Biochemist: The target is an HTH deoR-type domain-containing protein from Pseudomonadota: MSKRTLTITLQPDWKAALRQAGRRASARSYQGEVLNFESPGVFFGRMTERRWALVRSLQGQGEISLRELARRVERDVKRVHEDVQELLELGLVERGEGGGVVCPFATVHIDMELRAAA

The starting nanobody, numbered sequentially along its chain, is: EVQLVESGGGLVEAGGSLRLSCVASGLTSSISVMAWFRQVPGQEREFVSHIEVSSGDTYYADSVKGRFTISRDNAKNAMYLQMNELKPDDTAVYYCAAIKLRPRSPGVVLQFFFWGQGTQVTVSS

The predicted pose of the binder on its target:
Amino acid sequence: MSKRTLTITLQPDWKAALRQAGRRASARSYQGEVLNFESPGVFFGRMTERRWALVRSLQGQGEISLRELARRVERDVKRVHEDVQELLELGLVERGEGGGVVCPFATVHIDMELRAAA
Amino acid sequence: EVQLVESGGGLVEAGGSLRLSCVASGLTSSISVMAWFRQVPGQEREFVSHIEVSSGDTYYADSVKGRFTISRDNAKNAMYLQMNELKPDDTAVYYCAAIKLRPRSPGVVLQFFFWGQGTQVTVSS
């Protein structure tokens, strides 16, 4: 039910990411959250298919324990714990009040281009 | 947690000048960058200028370079945009933005944007 949106950008310079992200702002006095990765290697190295599956499983589900999350994605709890720690560090998920995990973003918008070298 | 209020917009003839102000309040101590954007109805917001709080470094969009000057008064938590040689193409709602930066890990930075409600600038020909 959260209306929070995370925008993910890919720019070598955070100032360029700032200018890119501002173009998508709505008219409210709203906090915008933009996570910039400086390179494709950093992005794809940190956001694996398995980690995206965890984010997707958590969206809209409220707070879920690590054991329940592991059961839902049919994975070993130790491996799920490792991926959750990465997602917590990146800010894609958060700890809930009960010590479980929550994805606070109803939408994760990915806005990136890979351009040919000149 | 950060509130921004713009002022100073109005109607001006082409070639004229206006000075916009933006006052920040709330949790302002960790603001890293302040910026101006502008928007014409039906279009995306366009970057105009930003100023880095700690260094004072400024940056301008090509369309306003040489005509607009961004400045900041640290004591008042205020940012200004001096707009000279205004053209009809400068007509827009001008938004103040404050940005907090939070590094997450090497090569990964989270940016929090806070926006004002905007002030209308209209340049007549």

Structural biologist: All structures and binding changes here are computed predictions, unconfirmed by measurement.

Biochemist: The first trial puts tryptophan in place of Ser105 and arginine in place of Gly107, in the binder's CDR3. Does the target get a stronger partner?

Structural biologist: No, a far weaker one is predicted. Tryptophan lies against the target's Arg46, Glu86 and Glu89 but loses serine's hydrogen bond to Arg46. Arginine keeps the backbone bond to target Glu38, yet neighbouring binder residues lose contacts with target Leu88 and Leu90. The added bulk may displace the loop.

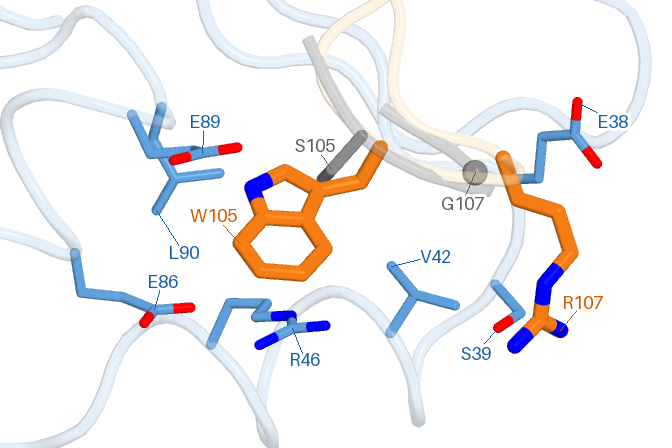
Trp105 and Arg107 near target Glu38, Arg46 and Glu89, with old side chains gray, new ones orange and target residues blue. Each close-up shows one of several predicted models, with close polar atoms joined by dashes; the text follows the consensus of the predictions, so the two can differ.

Biochemist: Are alanine in place of Val109 and leucine in place of Gln111, also in CDR3, likely to hurt the interaction?

Structural biologist: No, they are predicted to help. Both positions keep their backbone hydrogen bonds, to the target's Asn36 and Val34. Leucine trades glutamine's bond to the backbone of target Trp14 for packing against Leu18, plausibly a better match for that hydrophobic surface. This design becomes the template.

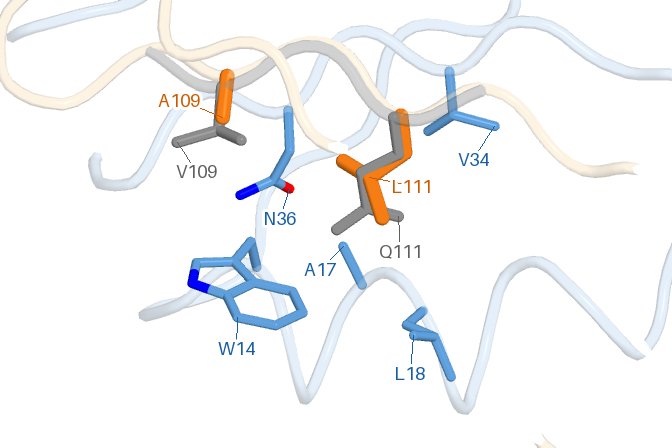
Ala109 and Leu111 with target Trp14, Leu18, Val34 and Asn36.

Biochemist: Consider aspartate in place of Leu111 and tyrosine in place of Phe112. Do they raise, lower or preserve binding?

Structural biologist: They lower predicted binding sharply. Tyrosine adds a hydrogen bond to the target's Glu33, but aspartate loses the contact with target Leu18. A charge beside that hydrophobic patch is the likelier culprit, since it is costly to strip of water.

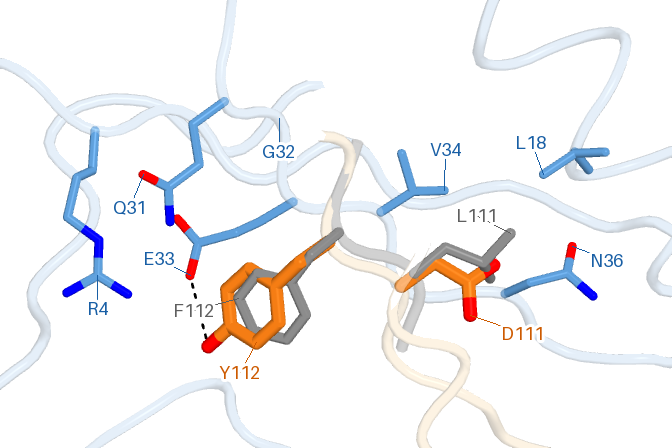
Asp111 and Tyr112 with target Leu18, Glu33 and Val34.

Biochemist: What is the expected effect of arginine in place of Tyr59, in CDR2, with valine in place of Leu111?

Structural biologist: They are expected to diminish binding greatly. Tyrosine rests against the target's Arg19, whereas arginine only grazes Lys15, and nearby binder residues lose polar links to both. The shorter valine no longer reaches target Leu18. Either mutation could be responsible.

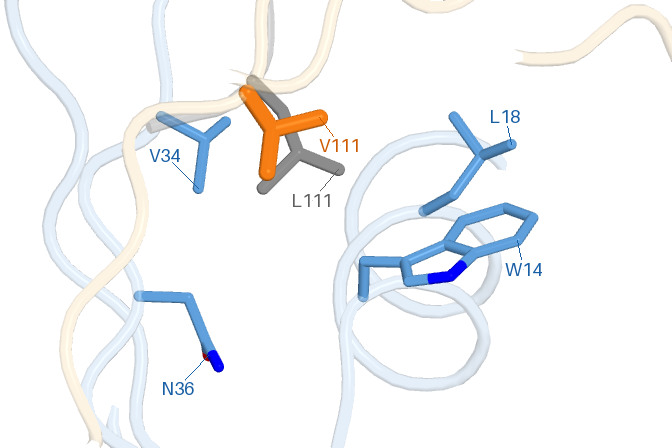
Val111 with target Trp14, Leu18 and Val34.

Biochemist: Does a variant with asparagine in place of Arg104 and glycine in place of Ala109 hold the target more tightly?

Structural biologist: Seemingly not; its predicted grip loosens. In CDR3, the long arginine bonds to the backbone of target Leu88 and Glu89 and lies against Leu90. Asparagine keeps only the Glu89 bond. Glycine still pairs with target Asn36, but may make the strand too flexible.

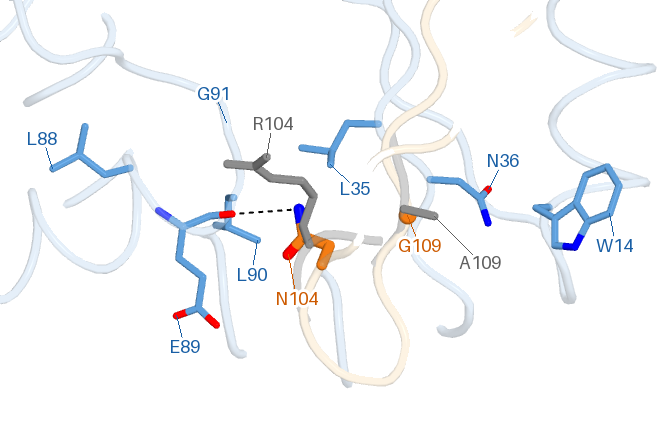
Asn104 and Gly109 with target Asn36, Leu88, Glu89 and Leu90.

Biochemist: How would valine in place of Ala109, on its own, change engagement with the target?

Structural biologist: It strengthens predicted engagement, so this is the new template. The backbone bond to target Asn36 is unchanged, while the binder's Leu110 gains contacts with target Glu33 and Val34, and Leu111 with Ala17. Branched valine favors an extended strand, which may seat its neighbours better. With valine restored, only Leu111 differs from the start, so the earlier gain belongs to that leucine.

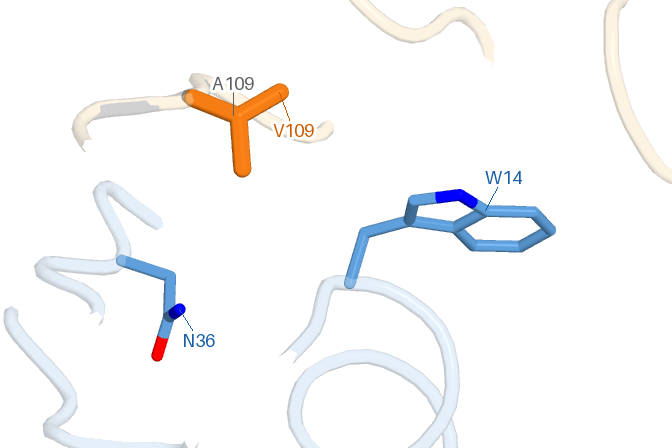
Val109 with target Trp14 and Asn36.

Biochemist: Do phenylalanine in place of Tyr59 and tryptophan in place of Leu101 give the target a stronger partner?

Structural biologist: No, the prediction is a weaker one. Phenylalanine still meets the target's Arg19, and the new CDR3 tryptophan still meets Trp14. However, the binder's Val33 loses target Trp14 and Leu18, and its Glu52 loses Trp14. The large ring may crowd them, though tyrosine's missing hydroxyl could also matter.

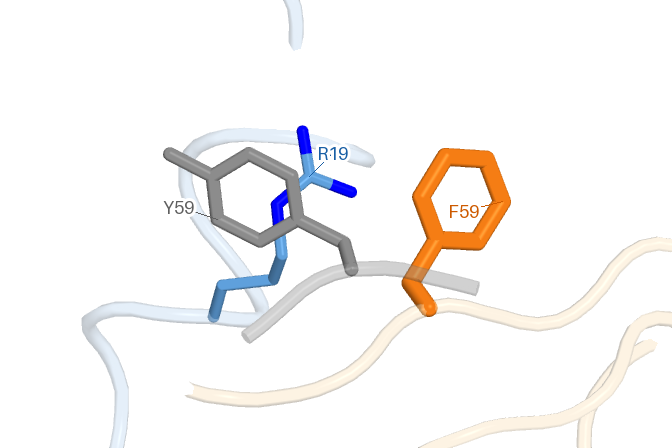
Phe59 with target Arg19.

Biochemist: Are isoleucine in place of Leu101 and glutamate in place of Leu111 likely to hurt?

Structural biologist: Yes, the prediction says they do. Isoleucine keeps the contact with target Trp14. Glutamate reaches target Leu18 but loses Ala17, and the binder's Phe37 and Ile99 come away from Leu18. As with aspartate, a charge seems ill suited to this patch.

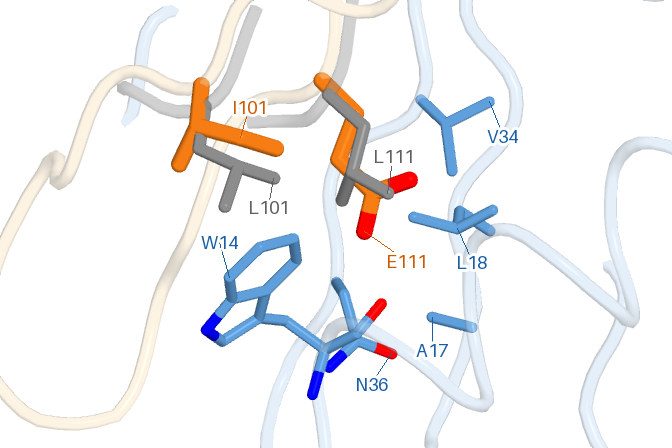
Ile101 and Glu111 with target Trp14, Ala17 and Leu18.

Biochemist: Take glycine in place of Glu52, in CDR2, and leucine in place of Pro106, in CDR3. Does binding rise, fall or hold?

Structural biologist: It is predicted to hold about level, and the template stays. Glycine gives up a salt bridge to target Lys15 and contact with Trp14, while leucine, like proline, only brushes target Val42. That bridge may be worth little, unless the mutations offset each other.

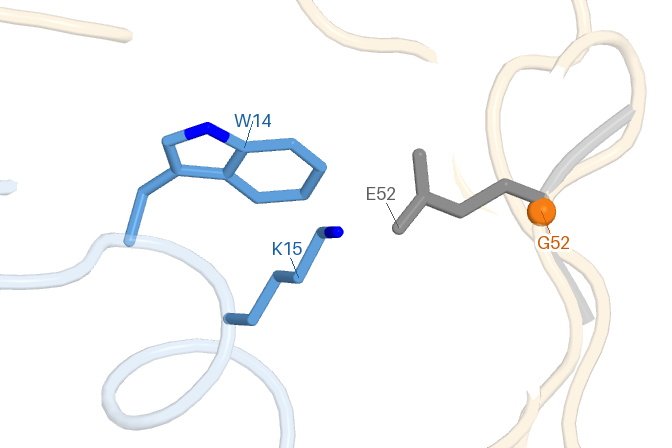
Gly52 with target Trp14 and Lys15.

Biochemist: What should we expect from serine in place of Pro106 and arginine in place of Leu110?

Structural biologist: They are expected to enhance binding, and both enter the template. Serine remains marginal beside target Val42. Leu110 lies against the target's Glu33, Val34 and Leu35; arginine keeps Leu35, reaches Leu6, forms a salt bridge with Glu33 and bonds to the backbone of Gly91. Its long stem and charged tip seem to suit this mixed surface despite the nearby positive charge of target Arg4, though serine may contribute too.

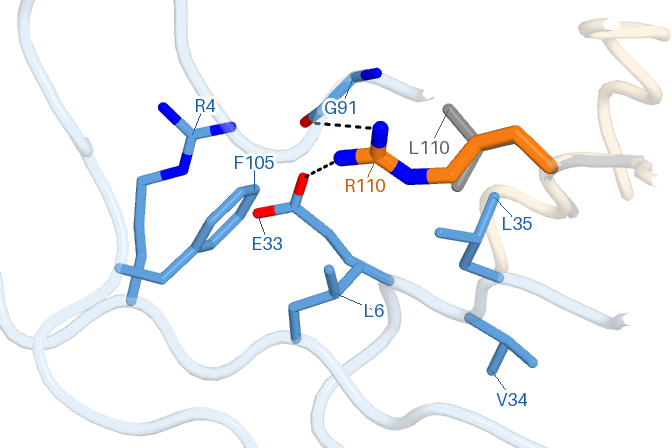
Arg110 with target Arg4, Leu6, Glu33, Leu35 and Gly91.

Biochemist: With leucine in place of Ile99 and leucine in place of Val108, both in CDR3, is the hold tighter?

Structural biologist: Seemingly not; the modelled grip loosens greatly. Leu99 keeps target Leu18 and adds Trp14, while Leu108 meets the same target residues as valine: Leu35, Phe37 and Leu90. Those contacts don't explain the drop. Binder framework links to target Arg23 and Arg24 disappear, so the altered shapes may shift the whole fit.

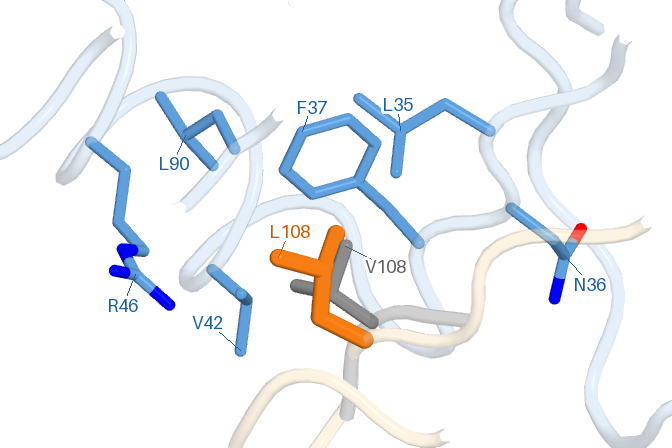
Leu108 with target Leu35, Phe37 and Leu90.

Biochemist: How do aspartate in place of Glu52 and leucine in place of Arg110 change engagement?

Structural biologist: They weaken it in the prediction. Aspartate makes a salt bridge with target Lys15 instead of touching Trp14. Leucine packs against target Val34 and Leu35 but forfeits arginine's links to Glu33, Gly91 and Leu6. That supports a role for Arg110 without isolating it.

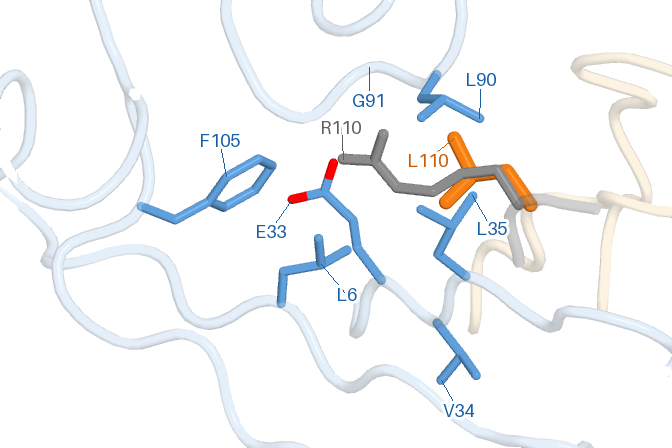
Leu110 with target Leu6, Glu33, Leu35 and Gly91.

Biochemist: Does the target gain a stronger partner from threonine in place of Ile99 and proline in place of Ser106?

Structural biologist: No, a weaker one is computed. Threonine still touches the target's Leu18, and proline skims Val42 as serine does, so the contacts explain little. A smaller, polar side chain may cover Leu18 less well, or proline may constrain the loop.

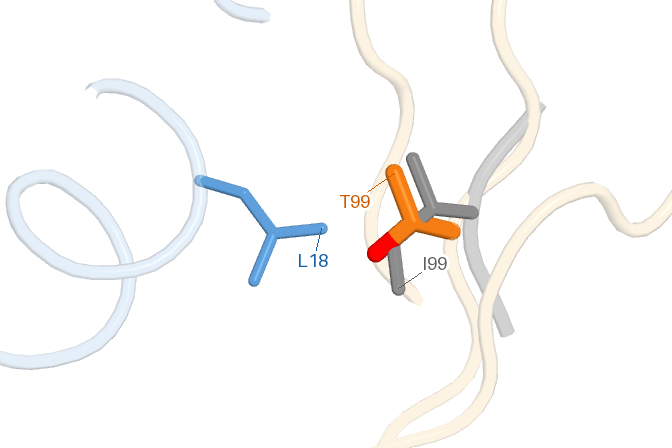
Thr99 with target Leu18.

Biochemist: Is proline in place of Ser29, in CDR1, with alanine in place of Val109, likely to hurt?

Structural biologist: Yes, a large loss is predicted. Neither residue at 29 has a lasting contact with the target, and alanine keeps the backbone bond to target Asn36. The binder's Arg45, however, loses its hold on target Arg23. Alanine has already fared worse than valine here, and proline may add strain.

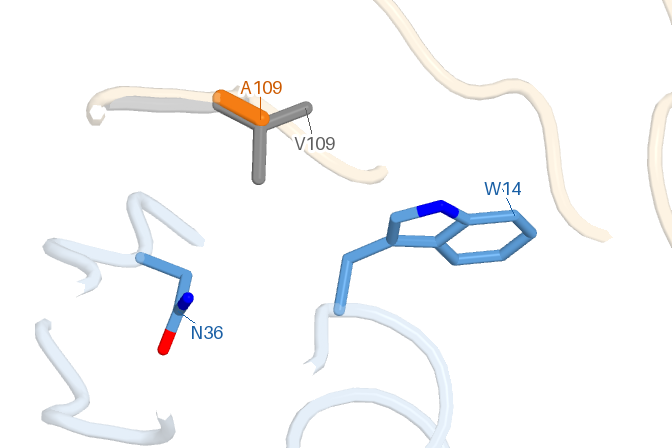
Ala109 with target Trp14 and Asn36.

Biochemist: Consider leucine in place of Val109 and tyrosine in place of Phe112. Is binding raised, lowered or preserved?

Structural biologist: Roughly preserved, by prediction, so the template stands. Leucine keeps the bond to target Asn36 and adds contact with Trp14, perhaps making up for its weaker strand preference. Tyrosine rests against target Glu33 like phenylalanine. Its apparent tolerance here points further to aspartate in their earlier pairing.

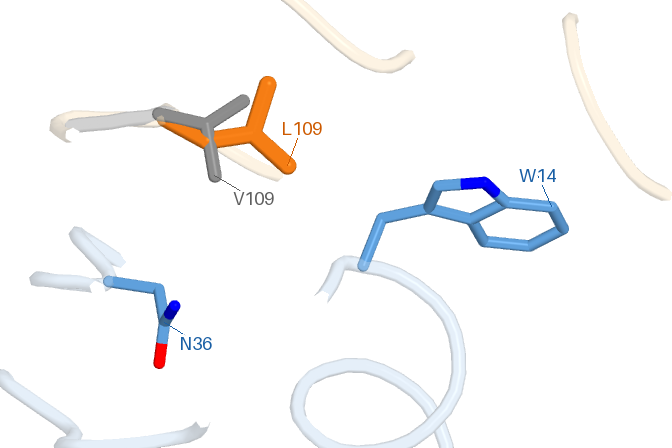
Leu109 with target Trp14 and Asn36.

Biochemist: What is the expected effect of tryptophan in place of Gly107 and valine in place of Leu111?

Structural biologist: They are expected to diminish binding severely. Tryptophan adds packing against target Glu38 and Val42, but the binder's Arg104 loses target Leu88 and Leu90, and its Ser105 loses the bond to Arg46. This echoes the disruption with arginine at 107. Valine also falls short of target Ala17 and Leu18, so both mutations may cost something.

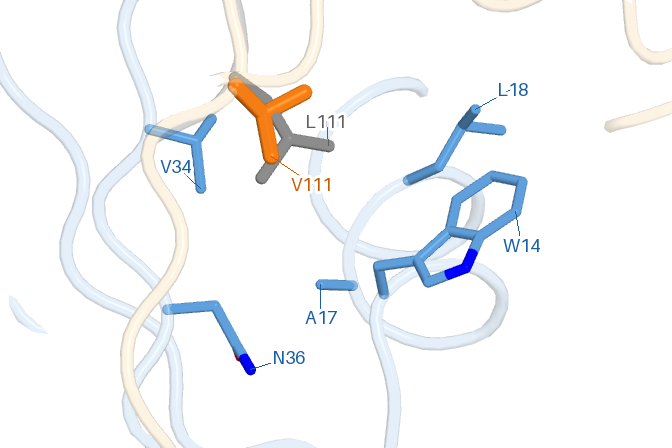
Val111 with target Ala17, Leu18 and Val34.

Biochemist: Which design is best overall?

Structural biologist: The template with serine in place of Pro106, arginine in place of Leu110 and leucine in place of Gln111. Its interface is confidently modelled, and it is predicted to bind far better than the start: EVQLVESGGGLVEAGGSLRLSCVASGLTSSISVMAWFRQVPGQEREFVSHIEVSSGDTYYADSVKGRFTISRDNAKNAMYLQMNELKPDDTAVYYCAAIKLRPRSSGVVRLFFFWGQGTQVTVSS

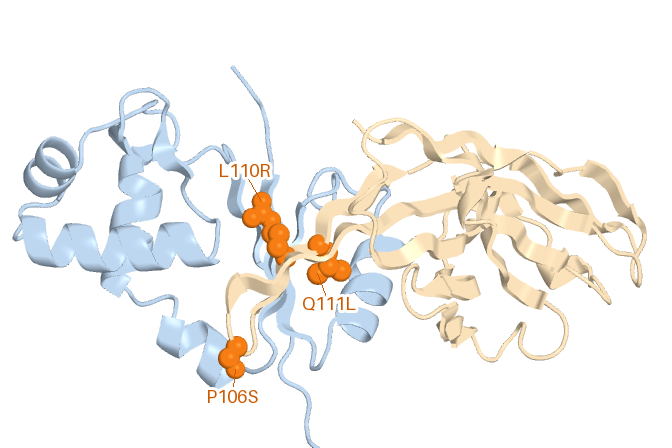
The whole final complex, with the target pale blue, the binder pale orange and side chains that differ from the start as orange spheres.

Biochemist: What does this target want from a binder?

Structural biologist: The predictions favor a CDR3 whose residues 107, 109, 111 and 113 pair through their backbone with the target's Glu38, Asn36, Val34 and Gly32. On the binder, they favor leucine at 111 to cover target Ala17 and Leu18, valine or perhaps leucine at 109, and probably arginine at 110 to reach target Glu33 and Gly91.

Mostly on the evidence of paired mutations, they favor keeping the binder's Val33, Ile99 and Leu101 against target Trp14 and Leu18, its Tyr59 against Arg19, and its Val108 against Leu35, Phe37 and Leu90. The binder's long Arg104, small Ser105 and Gly107 appear to secure the region around target Arg46 and Glu89. They disfavor acidic or shorter side chains at binder position 111, alanine or glycine at 109, and bulk at 107, where new contacts come with the loss of neighbouring ones.